Side-chain changes in a minibinder against holo-[acyl-carrier-protein] synthase

The target was holo-[acyl-carrier-protein] synthase from Herpetosiphon aurantiacus, the enzyme that attaches phosphopantetheine to acyl carrier protein. The site lay mainly across its beta strands.

Target sequence: MLVTGVDLIEIDRINQAVSRWGQRFARRVWTEAEWLRCRDSAQSLAARWAAKEAAAKALGVGLKGIGHPACAVAWREIEVANDTQGKPLLRLHGAAQQRANELGIRHWSVSLSHSGDQAIAFVVGMG

Starting binder, 80 residues: MTPEEILKNPSASSDEILNVYAGLGGPPGPKLKKPLSPEAQKNIAARMRDILAEIEGMTDPEALLLKRLFEKFIAKVESQ

A model of the two together, with the target as the first chain:
Amino acid sequence: MLVTGVDLIEIDRINQAVSRWGQRFARRVWTEAEWLRCRDSAQSLAARWAAKEAAAKALGVGLKGIGHPACAVAWREIEVANDTQGKPLLRLHGAAQQRANELGIRHWSVSLSHSGDQAIAFVVGMG
Amino acid sequence: MTPEEILKNPSASSDEILNVYAGLGGPPGPKLKKPLSPEAQKNIAARMRDILAEIEGMTDPEALLLKRLFEKFIAKVESQ
Repeated sequence: MLVTGVDLIEIDRINQAVSRWGQRFARRVWTEAEWLRCRDSAQSLAARWAAKEAAAKALGVGLKGIGHPACAVAWREIEVANDTQGKPLLRLHGAAQQRANELGIRHWSVSLSHSGDQAIAFVVGMG
Repeated sequence: MTPEEILKNPSASSDEILNVYAGLGGPPGPKLKKPLSPEAQKNIAARMRDILAEIEGMTDPEALLLKRLFEKFIAKVESQ
């Protein structure tokens, strides 16, 4: 069983959203760990945003709270963490993890890139 | 455009191939609004190679389709 998602985001759109809606918005999207790692890099914040969108697509669900359906998973339930060598990895929590369990997905791969004014994230889930 | 149509089209651009891939998951998100730069194409191809290595032994229909799409994208980028 394989599921996959990809998303692209304009980095300026993330800058504008953080500027417009402030810290309450940011805390709804990024975990504390993500924020501490990425707060000085709009590119890195945007890549994590794209990863959450890509993972939600792979799970067949939406993301809560910004024009999205209430039956969706929370942004923070899809977390980009890093291993000891700094390689990004995907951690699911709460409803996102429950959805993965329903699909029989046991392993996740996430790949992040940014180039120019865009960030892209690739997510693959394997059961 | 369907995955079958893009895989049979020798003239498909890297943008078109990526857009077909982006449609494979649940509801489609935003699609590309402008052409990929050559740098972006190379970066994306490199990430696809990483994923191909991780799914190499899988034979699920979804994995085989993903392999074909990624190989087509990579081949297109490398032919430029």

Initially, the binder's third helix lay against target I120, F122 and V124, its second reached target T4 and V6, and its fourth met target L2. All structures and binding effects here were predicted by a model, not measured. Each step mutated the baseline, the best binder up to that point.

Step 1. Y to I at position 21, in helix 2, scored level with the baseline and was not kept. Tyrosine had hydrogen-bonded to target T4 and rested against T4, V6 and F122; isoleucine retained only V6. New contacts from binder L18 to target I120 and from the binder's A22 backbone to target K57 may have compensated.

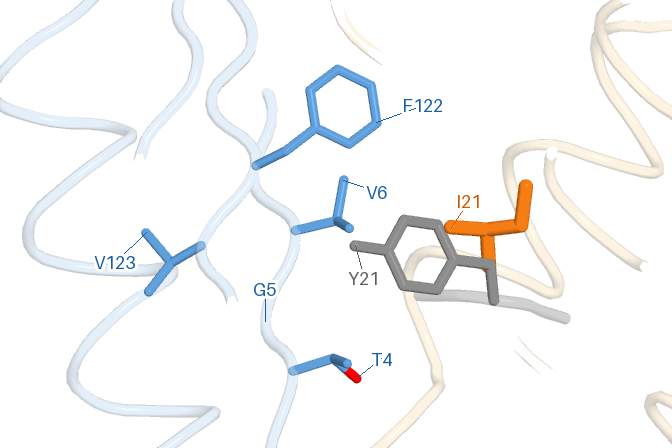
Y to I at position 21, with the old side chain gray, the new one orange and target residues, including T4, V6 and F122, blue. The close-ups each come from a single predicted structure, whose polar contacts are dashed; only those that persist from model to model count as bonds in the text.

Step 2. N to T at position 43, in helix 3, had a neutral predicted effect, and the baseline stood. Asparagine grazed target S113, H114 and S115, and threonine only S113, so little was apparently at stake.

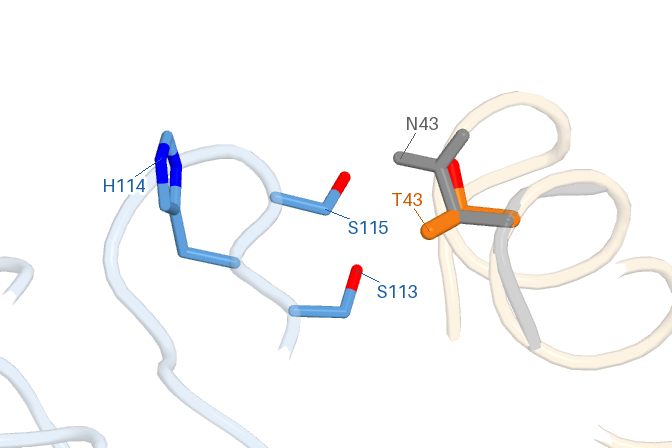
N to T at position 43, near target S113, H114 and S115.

Step 3. K to S at position 33, with N to K at position 43, scored above the baseline, and both were kept. Loop residue S33 hydrogen-bonded to target E10, where lysine had made no lasting contact. Binder K43, longer than asparagine, reached the target's H114 backbone with a hydrogen bond. Either bond could have contributed.

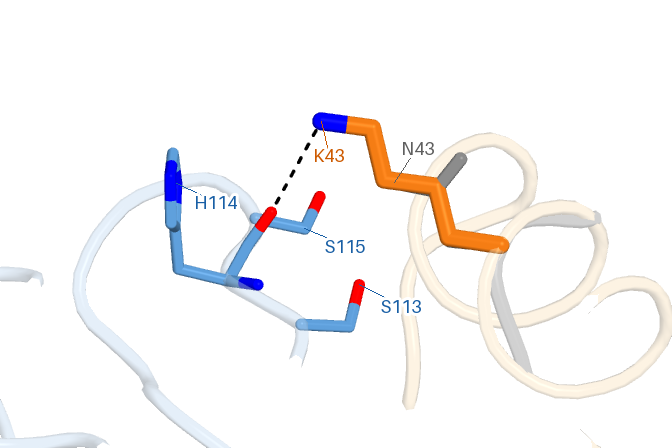
N to K at position 43, near target S113, H114 and S115.

Step 4. For L to N at position 24 with D to L at position 60, the predicted effect was strongly negative. Of these loop residues, L24 had brushed target T4, while D60 had hydrogen-bonded to the target's M1 backbone, which a leucine side chain cannot do. The variant could not be placed reliably, leaving each mutation's share unknown.

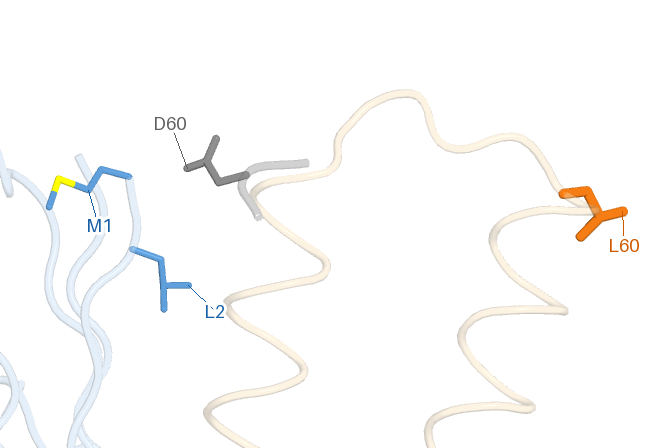
D to L at position 60, overlaid on the baseline pose beside target M1 and L2.

Step 5. I to M at position 55 and L to F at position 66 together scored far below the baseline. From helices 3 and 4, both original residues had contacted target L2, and binder L66 also met target T4. The replacements were still hydrophobic, suggesting a problem of shape, but no dependable complex was predicted.

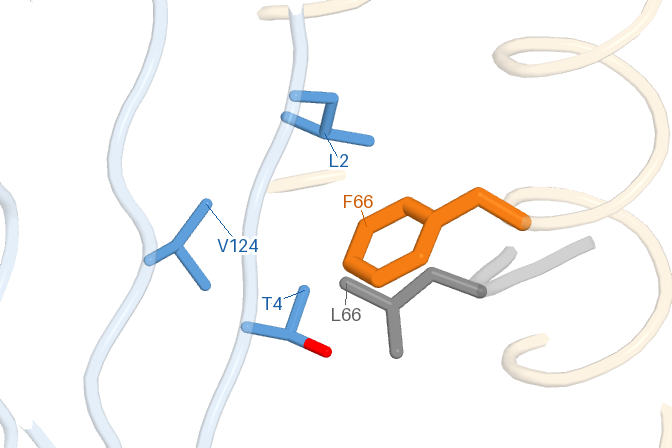
L to F at position 66, with target L2, T4 and V124.

Step 6. A to L at position 63, in helix 4, had a large negative predicted effect. Alanine had sat just within reach of target L2. Leucine may have crowded that spot, although the variant's placement was too uncertain to tell.

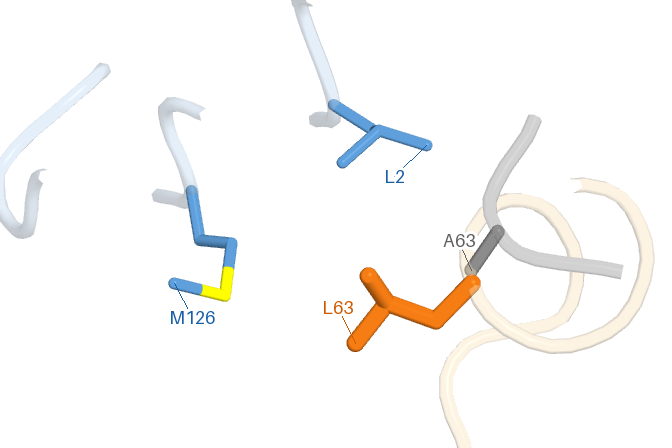
A to L at position 63, with target L2 and M126.

Step 7. With L to Q at position 36, the design scored far below the baseline. This loop leucine had only skimmed target L8 and Q118, and the variant had no trustworthy binding geometry, so contacts did not explain the drop.

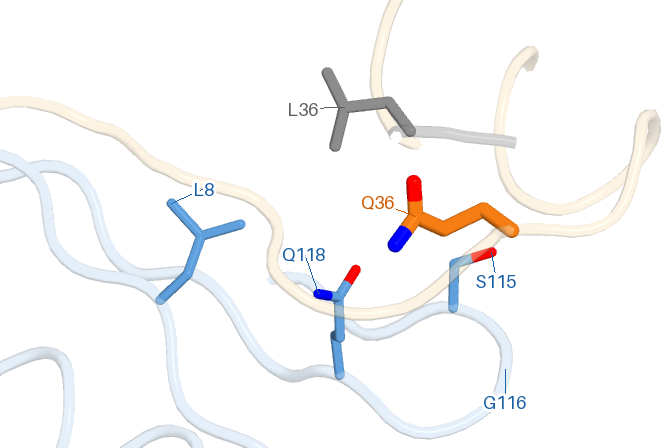
L to Q at position 36, overlaid on the baseline pose near target L8 and Q118.

Step 8. I to Y at position 51, paired with M to V at position 58, had a strongly negative predicted effect. Binder I51, in helix 3, had covered target F122 and V124, and loop residue M58 had covered target L2 and M126. Tyrosine's bulk or valine's shorter reach might have spoiled the fit, but no reliable arrangement emerged.

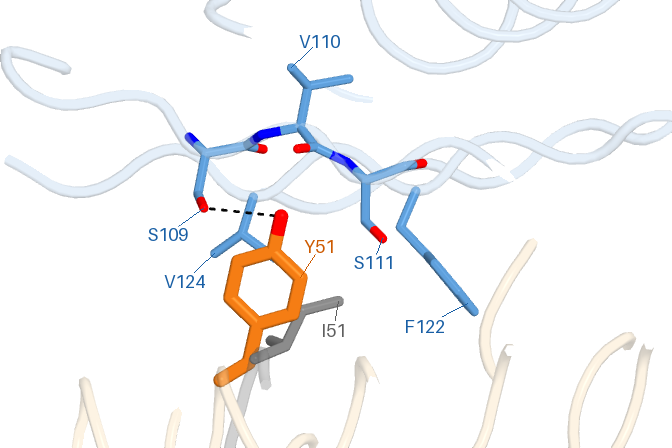
I to Y at position 51, with target S109, F122 and V124.

Step 9. E to S at position 54, in helix 3, scored below the baseline. Glutamate had hydrogen-bonded to target S109. Serine, probably too short to do the same, only grazed target S109 and M126.

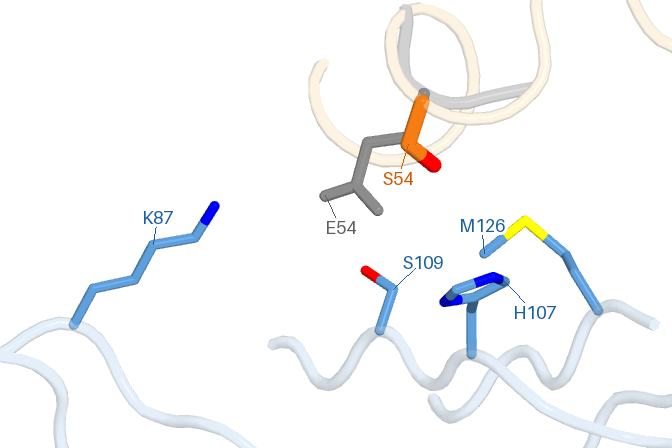
E to S at position 54, with target S109 and M126.

Step 10. For A to W at position 22, in helix 2, the predicted effect was negative. Alanine had lightly touched target V6 and K57. Tryptophan lay against target V6, D7 and L8, hydrogen-bonded to the V6 backbone, and bonded through its own backbone to target K57. These added contacts did not explain the loss; perhaps the large ring fitted awkwardly.

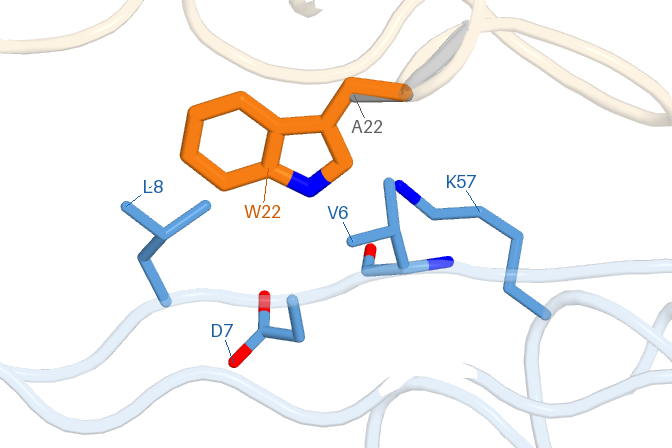
A to W at position 22, with target V6, D7, L8 and K57.

Step 11. A to F at position 40, in helix 3, scored far above the baseline and was carried forward. Alanine had offered a backbone hydrogen bond to target S115. Phenylalanine nestled among target L8, S113, H114, S115, Q118, A119 and I120, probably burying surface that a methyl group left open. Elsewhere, binder L18 gained contact with target I120, and binder K34 lost its salt bridge to target D117.

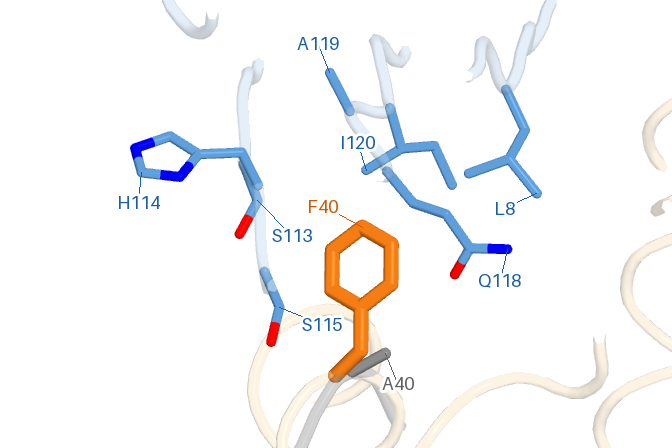
A to F at position 40, with target L8, S113 to S115 and Q118 to I120.

Step 12. F to V at position 40 had a strongly negative predicted effect. The short, branched valine only brushed target S115 and Q118, apparently unable to fill the ring's place. Restored contacts from binder K34 to target D117 and binder I51 to target V124 did not make up for it.

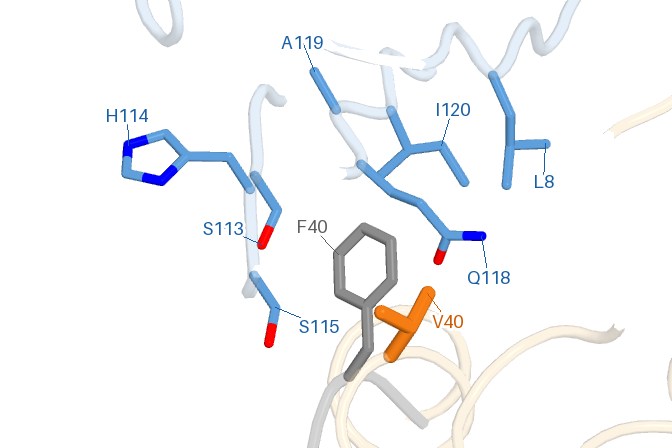
F to V at position 40, with target S115, Q118 and I120.

Step 13. F to M at position 40 scored about even with the baseline, so phenylalanine stayed. Methionine kept the packing with target H114, S115, Q118, A119 and I120, while binder E39 gained a hydrogen bond to target S115. Hydrophobic reach thus seemed more important than aromaticity.

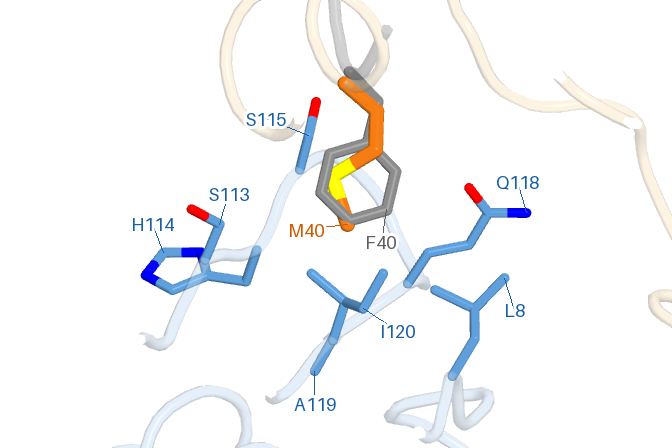
F to M at position 40, with target H114, S115 and Q118 to I120.

Step 14. D to Y at position 60 scored far below the baseline. Tyrosine traded the hydrogen bond to the target's M1 backbone for packing against M1 and L2, and the binder shifted. Binder P3, L7 and N9 met target W21, R28 and H68, respectively, while binder L18 left target I120 and binder Y21 left target T4. Aspartate may have helped hold the original alignment.

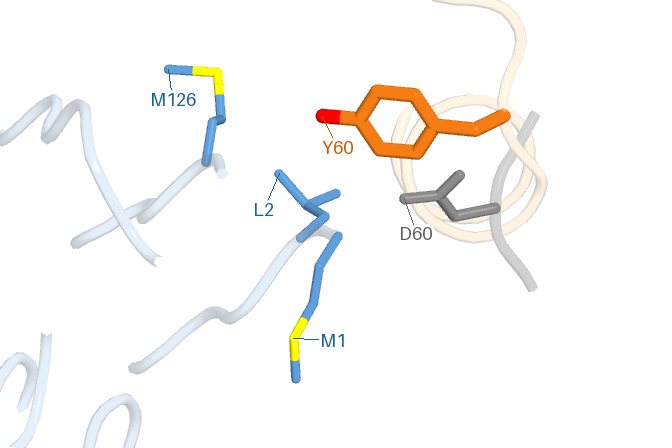
D to Y at position 60, with target M1, L2 and M126.

Step 15. For I to G at position 55 with F to Y at position 70, the predicted effect was sharply negative. Tyrosine, in helix 4, firmed up a slight contact with target F122, but binder positions 55 and 66 both lost target L2. Glycine removes a side chain and tends to loosen helices, making it a plausible cause, though it was not tested alone.

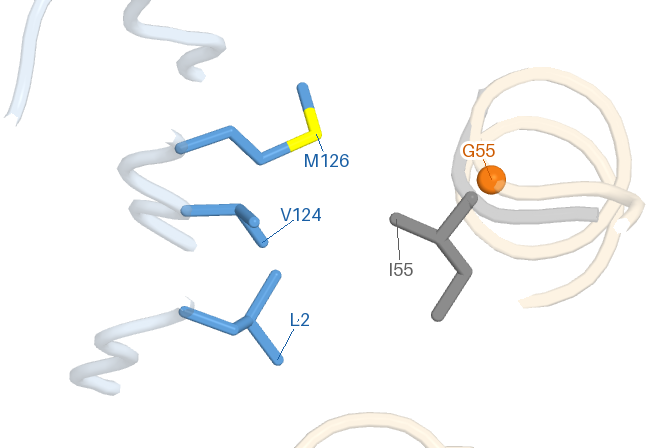
I to G at position 55, with target L2, V124 and M126.

Step 16. A to L at position 22 had a positive predicted effect and entered the baseline. Leucine kept the backbone hydrogen bond to target K57 and added packing against target V6, D7 and L8. Tryptophan had reached the same residues, so leucine's smaller size may have suited the space better. Meanwhile, binder D60's hydrogen bond to target M1 gave way to packing.

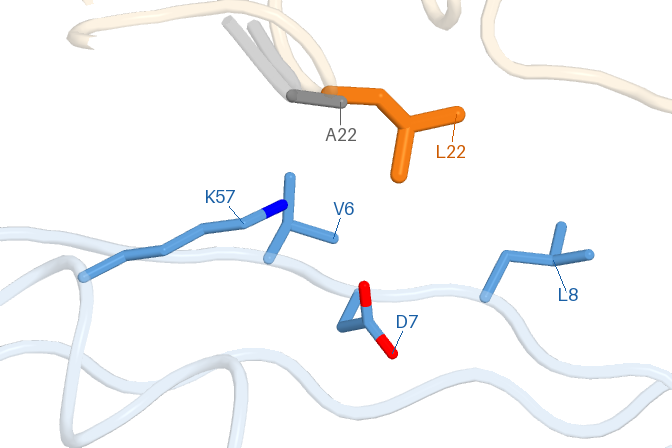
A to L at position 22, with target V6, D7, L8 and K57.

Step 17. L to K at position 18, in helix 2, scored below the baseline. Leucine had rested on target I120, whereas lysine merely grazed target L8, its charge probably ill suited to these hydrophobic neighbors. Despite some gains elsewhere, binder Y21 lost its hydrogen bond to target T4, and binder I55 lost target L2.

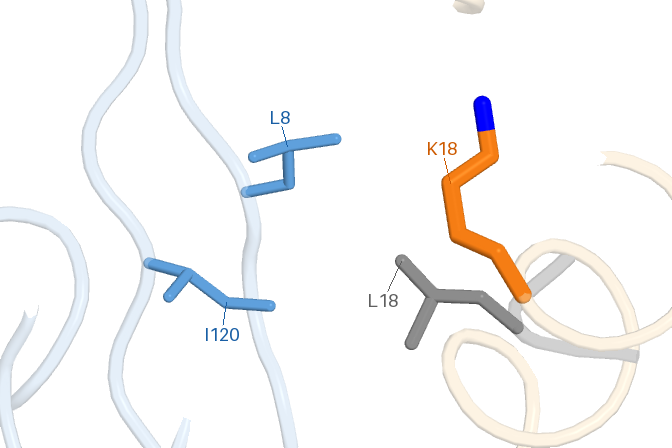
L to K at position 18, with target L8 and I120.

The best design came from step 16 and scored far above the start, with a confidently predicted interface. It carried A to L at position 22, K to S at position 33, A to F at position 40 and N to K at position 43.

Final sequence: MTPEEILKNPSASSDEILNVYLGLGGPPGPKLSKPLSPEFQKKIAARMRDILAEIEGMTDPEALLLKRLFEKFIAKVESQ

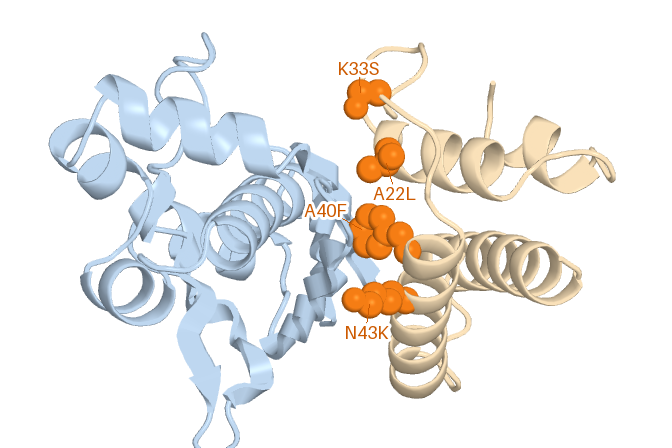
The final complex, with the target pale blue, the binder pale orange and side chains that differ from the start as orange spheres.

Against this target, the predictions favored hydrophobic side chains sized to their sites. The binder did best with phenylalanine or methionine at position 40, beside target H114, S115 and Q118 to I120, leucine at 22 over target V6 to L8, and leucine at 18 against target I120. Binder I44, R47, M48 and I51 covered target F122, while binder I55, M58, A63 and L66 surrounded target L2. Favored polar residues were E54 for target S109, D60 for the target's N-terminal backbone, and S33 and K43, as a pair, for target E10 and H114.

The predictions disfavored a short side chain at binder position 40 or 54, tryptophan at 22, lysine at 18, glutamine at 36, and added bulk at 60 or 63.